Engineer: The target is a FeoA-like domain-containing ferrous iron transporter protein from Bacillota: MALTKLGPGKNCRIKKINAGMMATKRLYEMGLNTGSKIKVVKNDIGPVIVSIYGNKIALGRGLAEKIIVVN

The starting design is an antibody Fv: VH: EVQLVESGGGLVQPGGSLRLSCAASGFTLSSYLMNWVRQAPGKGLEWVGQISTEDDDSTTHYAESVKGRFTISRDDSKNSLYLQMNSLKTEDTAVYYCARRADYDEDRREYWGQGTTVTVSS VL: DIVMTQTPLSLSVTPGQPASISCKSSQSLVVVIGEGGLNWVLQKPGQSPQRLIYETSNRDSGVPDRFSGSGSGTDFTLKISRVEAEDVGVYYCMQSYGLWTFGQGTKLEIK

Folding the sequences together gives this model.
Amino acid sequence: MALTKLGPGKNCRIKKINAGMMATKRLYEMGLNTGSKIKVVKNDIGPVIVSIYGNKIALGRGLAEKIIVVN
Amino acid sequence: EVQLVESGGGLVQPGGSLRLSCAASGFTLSSYLMNWVRQAPGKGLEWVGQISTEDDDSTTHYAESVKGRFTISRDDSKNSLYLQMNSLKTEDTAVYYCARRADYDEDRREYWGQGTTVTVSS
Amino acid sequence: DIVMTQTPLSLSVTPGQPASISCKSSQSLVVVIGEGGLNWVLQKPGQSPQRLIYETSNRDSGVPDRFSGSGSGTDFTLKISRVEAEDVGVYYCMQSYGLWTFGQGTKLEIK
């Protein structure tokens, strides 16, 4: 499912990133790659905020739609 | 070339209804967050509402001033965005714009239509 | 709602002189990756709005380099290094972090 479908407080693992090369590279640089474990901190209006290794990252909602996760 | 063209504006009495259209060309409308923005005569820009992408279930949001009276919809077969306005008030008098939100990955450009005028008057 | 407060609301500038417009948001507009943030929009007389600056400091295509945006978090500035006659219009700051909200607008005139 897209990351934007997962409610606050849920843990998930990145399955696939359906974004272009530049966006995918920037995600990888932040540690957001296939297999990464993340927690959804906020998902309401605007950016989806995730936690990875204790760091909170605000992801633009349109980009978050392109991140496919499993929980 | 990306274009947005609004239509359907006109004169309507208070309590009446009107449906605005926004025809999109040069891109797939359902892949972008789309906004309606209005501007009352001599006033600033005011956000009216938004519809999300098809992949985000076409979720809609509205300004408190229009919530319950206005409805945003999309027809993918016509690549068109709509604003259904019900229970119109004189304060709804404005030029109405449709606008495409930039997408980080696909296209970072923002586009505005030319606007359509709605006048709510007795 | 994220409130955008713009100052000044009106500017009258001699051609060739600089102009500066301030915008404050009621909350942080930081997006780490992806779209969204603070934008500057110009509405020239009789025209539709058009974006000049996105994500604080990035000029849109075709925008002259005399326009520059800066700021962080909640405090933002648009500067025009040398105002030209074609720059007249109303300037809005607008946040696209969440559901769009606009500042009140700053009317720029040539004196």
């Amino acid at each position: 499912m897209a990351l934007t479908k997962l409610g606050p407080g849920k843990n998930c693992r990145i399955k696939k990133i359906n974004a272009g090369m530049m966006a995918t590279k920037r995600l990888y640089e932040m540690g957001l790659n296939t297999g990464s474990k993340i927690k959804v901190v906020k998902n309401d209006i605007g950016p989806v905020i995730v936690s990875i290794y204790g760091n909170k990252i605000a992801l633009g909602r349109g980009l978050a739609e392109k991140i496919i996760v499993v929980n | 070339e990306v274009q947005l063209v609004e239509s359907g504006g006109g004169l309507v009495q208070p309590g009446g209804s009107l449906r605005l259209s926004c025809a999109a060309s040069g891109f797939t409308l359902s892949s972008y967050l789309m906004n309606w923005v209005r501007q009352a005569p001599g006033k600033g820009l005011e956000w009216v509402g938004q519809i999300s992408t098809e992949d985000d279930d076409s979720t809609t949001h509205y300004a408190e001033s229009v919530k319950g009276r206005f409805t945003i919809s999309r027809d993918d077969s016509k690549n068109s965005l709509y604003l259904q306005m019900n229970s119109l008030k004189t304060e709804d008098t404005a030029v109405y714009y449709c606008a495409r939100r930039a997408d980080y990955d696909e296209d970072r450009r923002e586009y505005w239509g030319q606007g359509t005028t709605v006048t709510v008057s007795s | 709602d994220i409130v955008m407060t713009q100052t000044p609301l009106s500017l009258s500038v001699t051609p060739g002189q600089p102009a500066s417009i301030s915008c404050k948001s009621s909350q942080s507009l930081v997006v780490v990756i992806g779209e969204g943030g603070l934008n500057w929009v110009l509405q020239k007389p009789g025209q539709s709005p058009q974006r000049l600056i996105y994500e604080t400091s990035n000029r849109d295509s075709g925008v002259p380099d005399r326009f520059s945006g800066s700021g962080s978090g909640t405090d933002f500035t648009l500067k025009i290094s040398r105002v030209e006659a074609e720059d007249v219009g109303v300037y809005y700051c607008m946040q696209s972090y969440g559901l769009w909200t606009f500042g009140q607008g700053t009317k720029l005139e040539i004196k």

How does it sit?

Analyst: All structures and binding effects here are computed, with nothing measured. Numbering runs sequentially along each chain, and HC and LC mark the antibody's heavy and light chains.

LC Val32 and Ile33 make backbone hydrogen bonds with the target strand around Ala58, while LC Tyr97 and Leu99 cover target Pro47 and Ile45. HC Asp56 and Asp57 pair with target Arg61 and Lys5, and HC Asp103 and Asp105 both pair with target Lys66. HC Tyr104 lies against target Ala23 and Leu63.

Engineer: What happens with HC D56S and LC S96T?

Analyst: This candidate is predicted to bind more tightly and becomes the parent sequence. HC Asp56 bonds with target Thr4 and Arg61 but sits near the negative Glu65. Serine gives up those bonds and hydrogen-bonds to that glutamate, plausibly easing repulsion. LC position 96 makes no lasting contact either way.

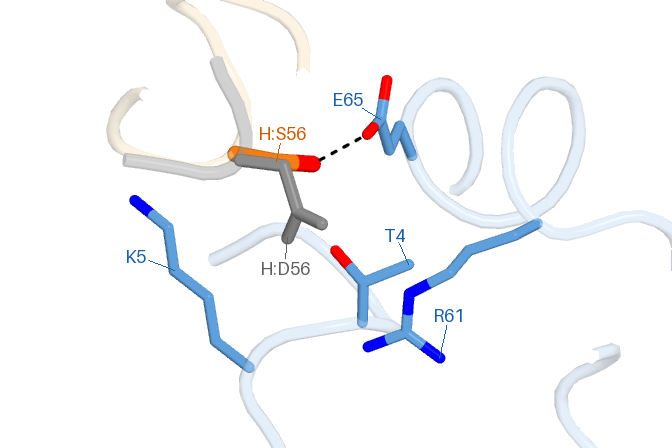
HC D56S, with the old side chain gray, the new one orange, and target Thr4, Lys5, Arg61 and Glu65 blue. The close-ups each come from a single predicted structure, whose polar contacts are dashed; the text counts only contacts that most of the models share.

Engineer: And HC T53K with LC G34L?

Analyst: Predicted binding is much weaker, so the parent sequence stays. HC Thr53 hydrogen-bonds to target Glu65, and LC Gly34 grazes target Gly60 and Leu63. The larger replacements may not fit, but the candidate cannot be placed reliably enough to tell.

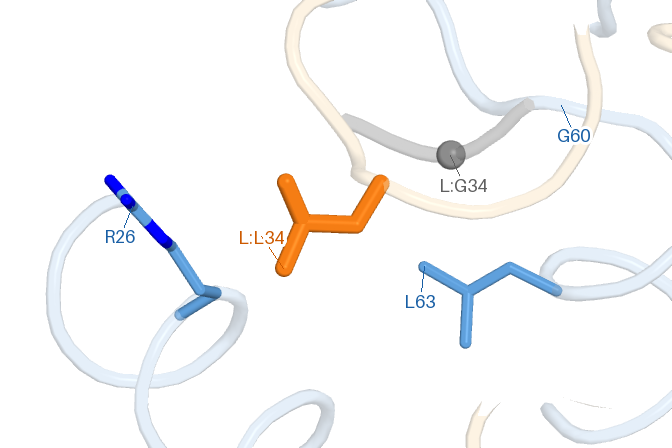
LC G34L beside target Arg26, Gly60 and Leu63.

Engineer: How about HC S56R and D103E?

Analyst: The pair is predicted to bind more weakly. HC Arg56 forms a salt bridge with target Glu65 but approaches the positive Arg61. HC Glu103 loses aspartate's bridge to target Lys66, although HC Glu106 picks one up. Either mutation could be responsible.

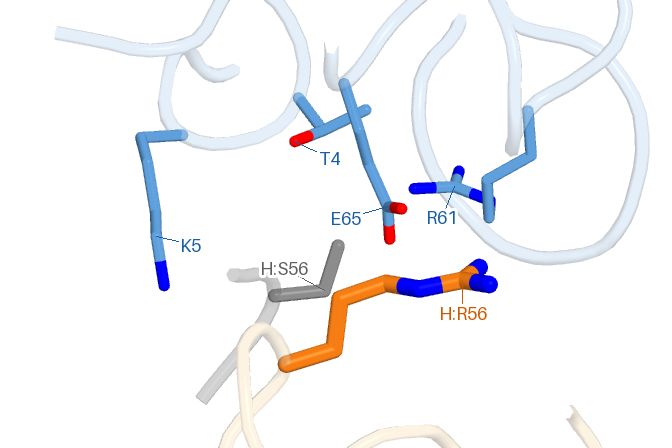
HC S56R near target Arg61 and Glu65.

Engineer: What does HC S56D do alone?

Analyst: It is predicted to bind more weakly. Aspartate regains its bonds to target Thr4 and Arg61, but again puts like charges together at Glu65. Since LC Thr96 stays, this comparison isolates the advantage of HC Ser56 in this parent sequence.

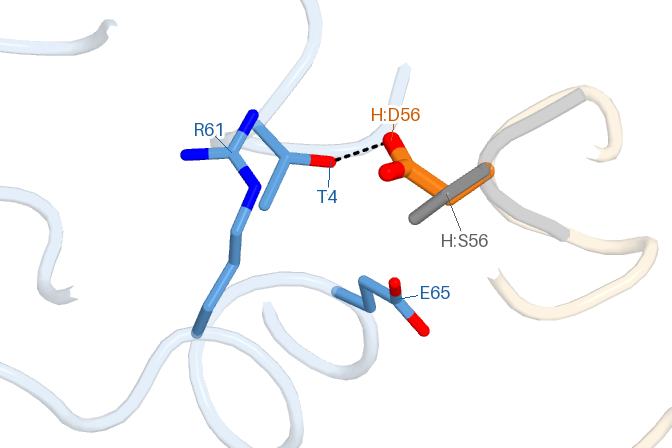
HC S56D with target Thr4, Arg61 and Glu65.

Engineer: What about HC D103Y?

Analyst: The candidate is predicted to bind far more weakly. Tyrosine lacks the charge for aspartate's salt bridge to target Lys66 and adds bulk. Both may matter, though there is no dependable bound structure to show it.

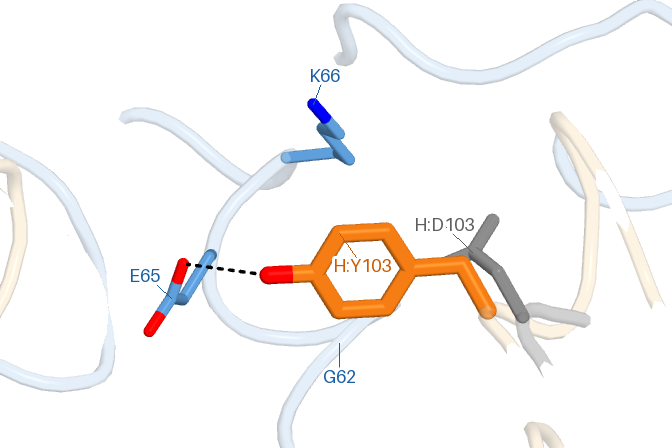
HC D103Y beside target Gly62, Glu65 and Lys66.

Engineer: And LC G98E?

Analyst: This one is predicted to bind much more tightly and is carried forward. Glycine only brushes target Ile45 and Gly46. Glutamate rests against both and hydrogen-bonds to the Gly46 backbone, so it seems to fill unused space along that loop.

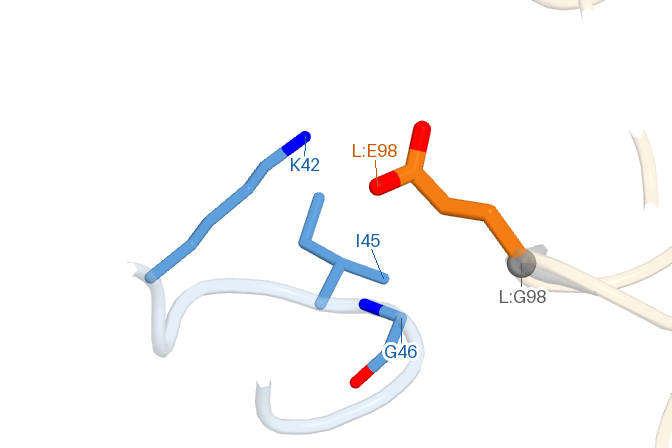
LC G98E with target Lys42, Ile45 and Gly46.

Engineer: How do HC L33Y and D55I fare?

Analyst: Together they are predicted to bind more tightly, and both join the parent sequence. HC Leu33 has no steady contact, whereas tyrosine reaches target Glu65 with a hydrogen bond. HC Asp55 hardly meets target Lys5, while isoleucine leans on Glu65 and removes a nearby negative charge. Both seem suited to that glutamate, but their shares cannot be separated.

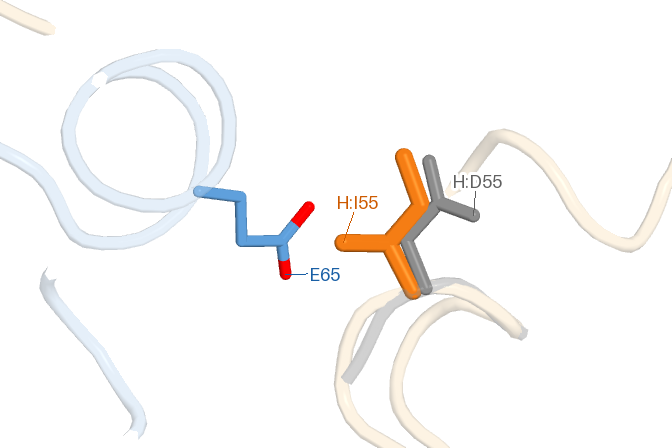
HC D55I next to target Glu65.

Engineer: What follows from HC R108L and LC Y97L?

Analyst: Weaker binding is predicted, so neither is kept. HC position 108 loses its faint touch on target Met22. LC Leu97 still meets target Pro47, perhaps less well than tyrosine, since aromatic rings stack favorably on proline. The contacts leave the cause unsettled.

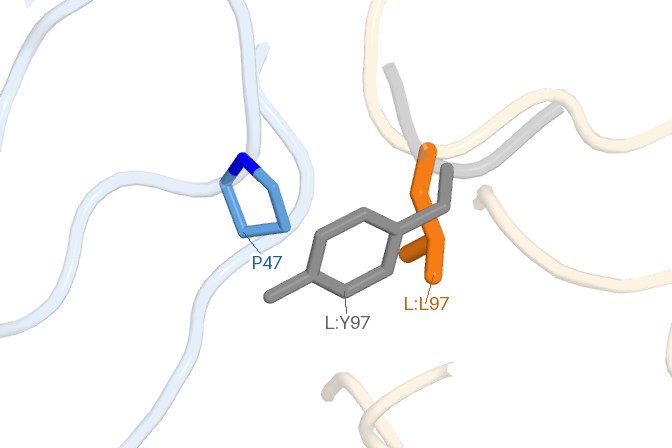
LC Y97L against target Pro47.

Engineer: And HC Y104E with D105M?

Analyst: That candidate is predicted to bind much more weakly. HC Glu104 bonds to the backbone of target Leu63 but abandons Met22 and Ala23, which tyrosine covers. HC Met105 still touches target Ala19 and Lys66, yet loses the salt bridge and the hydrogen bond to the Gly20 backbone. Each replacement seems poorly matched to its surroundings.

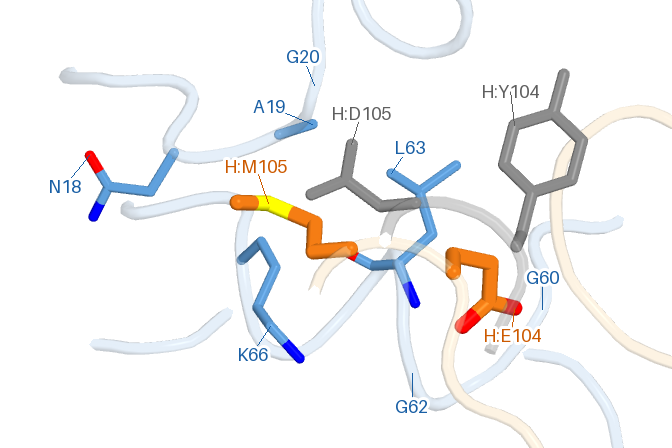
HC Y104E and D105M among target Ala19, Gly20, Leu63 and Lys66.

Engineer: What about HC S56I and D103P?

Analyst: These are predicted to bind more weakly. HC Ile56 replaces the hydrogen bond to target Glu65 with simple packing, and HC Pro103 loses the bridge to target Lys66. Neighboring HC Asp105 also loses packing, suggesting that proline shifts the loop.

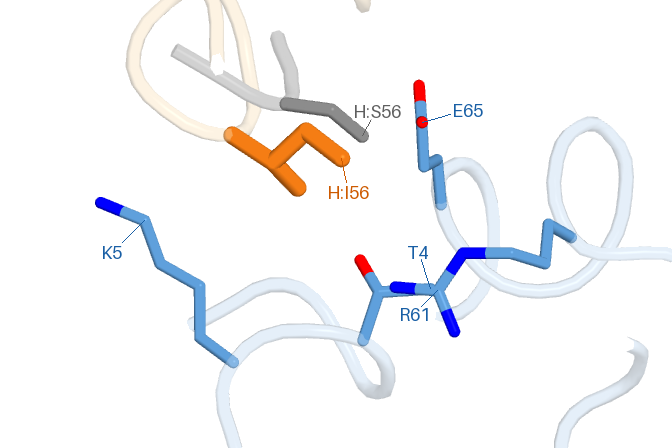
HC S56I near target Thr4, Arg61 and Glu65.

Engineer: What does HC D105E do?

Analyst: Predicted binding weakens sharply. Glutamate keeps the packing on target Ala19, Ala23 and Lys66 and the bond to Gly20, but the salt bridge disappears. HC Tyr104 also slips off target Met22. With the charge unchanged, the extra length probably upsets the geometry.

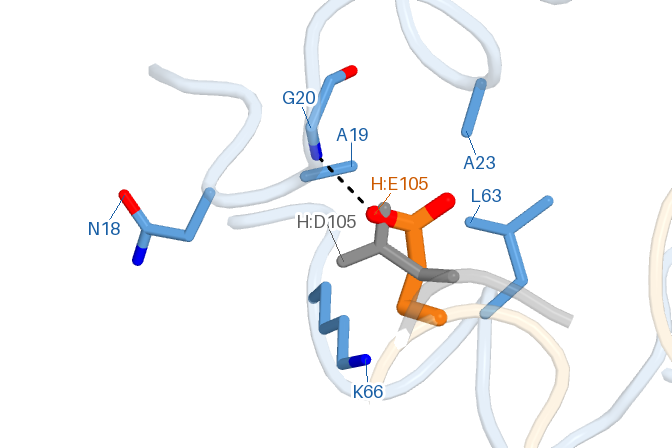
HC D105E with target Ala19, Gly20, Ala23 and Lys66.

Engineer: And HC Y104S with LC E98R?

Analyst: The combination is predicted to bind more weakly. HC Ser104 leaves target Met22 and Ala23 and scarcely reaches Leu63. LC Arg98 stays against target Ile45 and Gly46 but lacks glutamate's backbone hydrogen bond. Either loss could contribute.

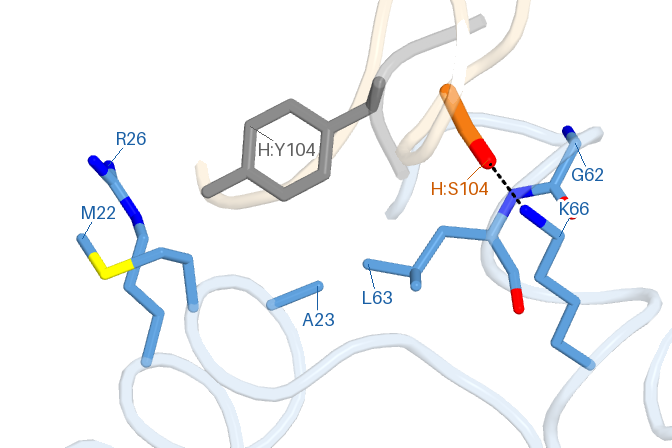
HC Y104S facing target Met22, Ala23 and Leu63.

Engineer: How about HC Y104E with LC Y97R?

Analyst: It is predicted to bind far more weakly. HC Glu104 again trades tyrosine's nonpolar contacts for a bond to the target Leu63 backbone, and LC Glu35 loses its bond to target Gly62. LC Arg97 remains on target Pro47. Both aromatic rings go at once, so neither takes sole blame.

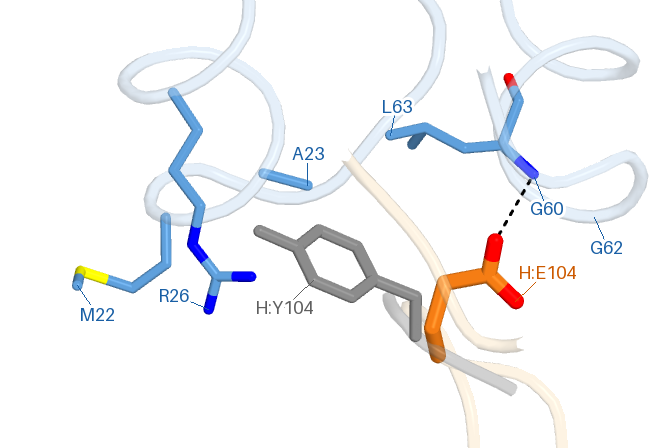
HC Y104E near target Met22, Ala23, Gly62 and Leu63.

Engineer: What happens with HC S56Y and R108K?

Analyst: Much weaker binding is predicted. HC Tyr56 touches target Thr4, Arg61 and Glu65, moving its hydrogen bond from Glu65 to Arg61. HC Thr53 and Ile55 no longer press on that glutamate, which suggests crowding. HC Lys108 loses arginine's marginal contact with target Met22.

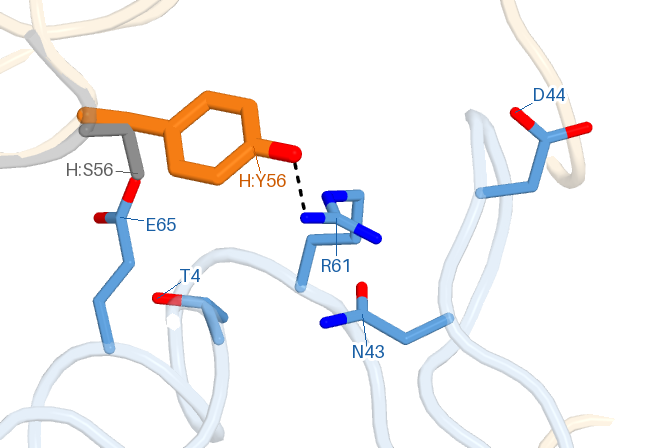
HC S56Y among target Thr4, Arg61 and Glu65.

Engineer: And HC D57W with Y104L?

Analyst: This candidate is predicted to bind much more weakly. HC Trp57 lies against target Lys5 but cannot replace aspartate's salt bridge. HC Leu104 keeps target Leu63 while missing Met22 and Ala23, so hydrophobicity without the ring's reach may be insufficient.

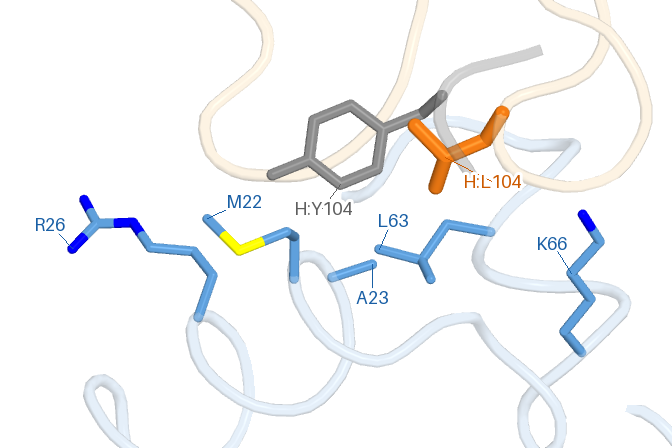
HC Y104L beside target Met22, Ala23 and Leu63.

Engineer: What about HC S56D with LC E98Q?

Analyst: Predicted binding is about the same, and the parent sequence stays. HC Asp56 swaps the hydrogen bond to target Glu65 for a bridge to Arg61. LC Gln98 keeps the packing on target Ile45 and Gly46 without the hydrogen bond. The contacts don't explain why aspartate's earlier cost is absent; glutamine or the changed parent sequence may offset it.

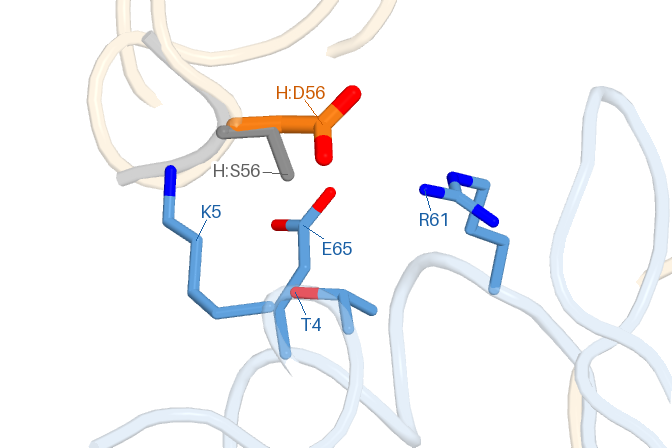
HC S56D near target Lys5, Arg61 and Glu65.

Engineer: And HC I55T with LC V31P?

Analyst: Binding is predicted to be essentially unchanged, and neither is adopted. HC Thr55 rests on target Glu65 as isoleucine does. LC Pro31, like valine, only skims the target. LC Val32 loses its backbone bond to target Ala58, but its new contact with Pro47 may compensate.

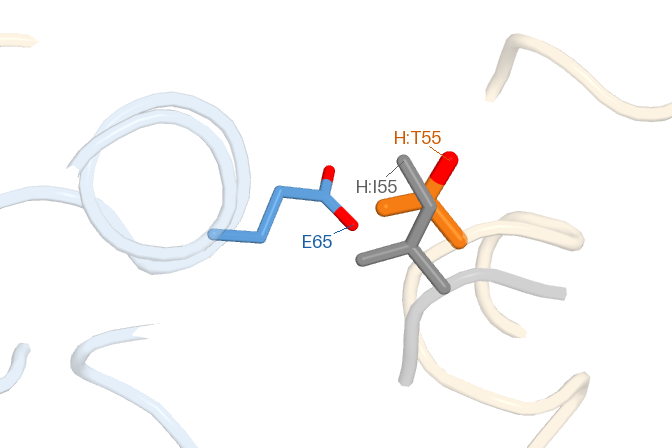
HC I55T beside target Glu65.

Engineer: Which candidate is best overall?

Analyst: The one carrying HC L33Y, D55I and D56S with LC S96T and G98E. It has a confidently modelled interface and is predicted to bind much more tightly than the start.

Its sequence is: VH: EVQLVESGGGLVQPGGSLRLSCAASGFTLSSYYMNWVRQAPGKGLEWVGQISTEISDSTTHYAESVKGRFTISRDDSKNSLYLQMNSLKTEDTAVYYCARRADYDEDRREYWGQGTTVTVSS VL: DIVMTQTPLSLSVTPGQPASISCKSSQSLVVVIGEGGLNWVLQKPGQSPQRLIYETSNRDSGVPDRFSGSGSGTDFTLKISRVEAEDVGVYYCMQTYELWTFGQGTKLEIK

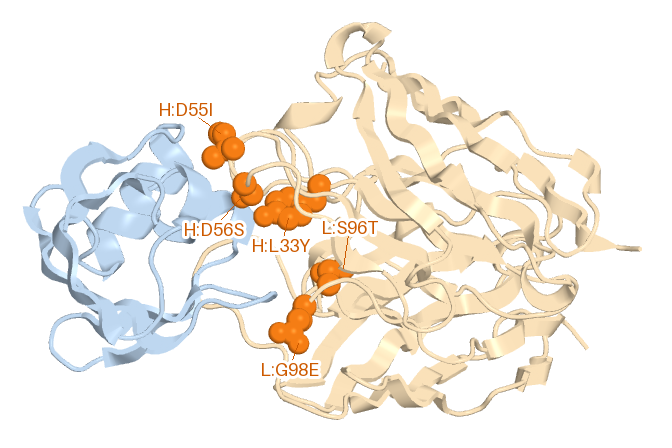
The whole final complex, with the target pale blue, the binder pale orange and side chains that differ from the start as orange spheres.

Engineer: What does this target want from a binder?

Analyst: The predictions favor aspartates at HC 103 and 105 facing target Lys66, and probably at HC 57 facing target Lys5. Around target Glu65, they favor neutral hydrogen-bond donors, namely HC Tyr33, Thr53 and Ser56, with isoleucine or perhaps threonine at HC 55. Tyrosine at HC 104 spans target Met22, Ala23 and Leu63; every candidate replacing it fares worse, though each carries another mutation.

LC Val32 and Ile33 pair with the target strand, while LC Tyr97, Glu98 and Leu99 cover the target loop from Ile45 to Pro47. At LC 98, reaching that loop seems to matter, and glutamine may also serve. The predictions argue against bulk at HC 56, losing the aromatic rings, and altering the aspartates at target Lys66, even to glutamate.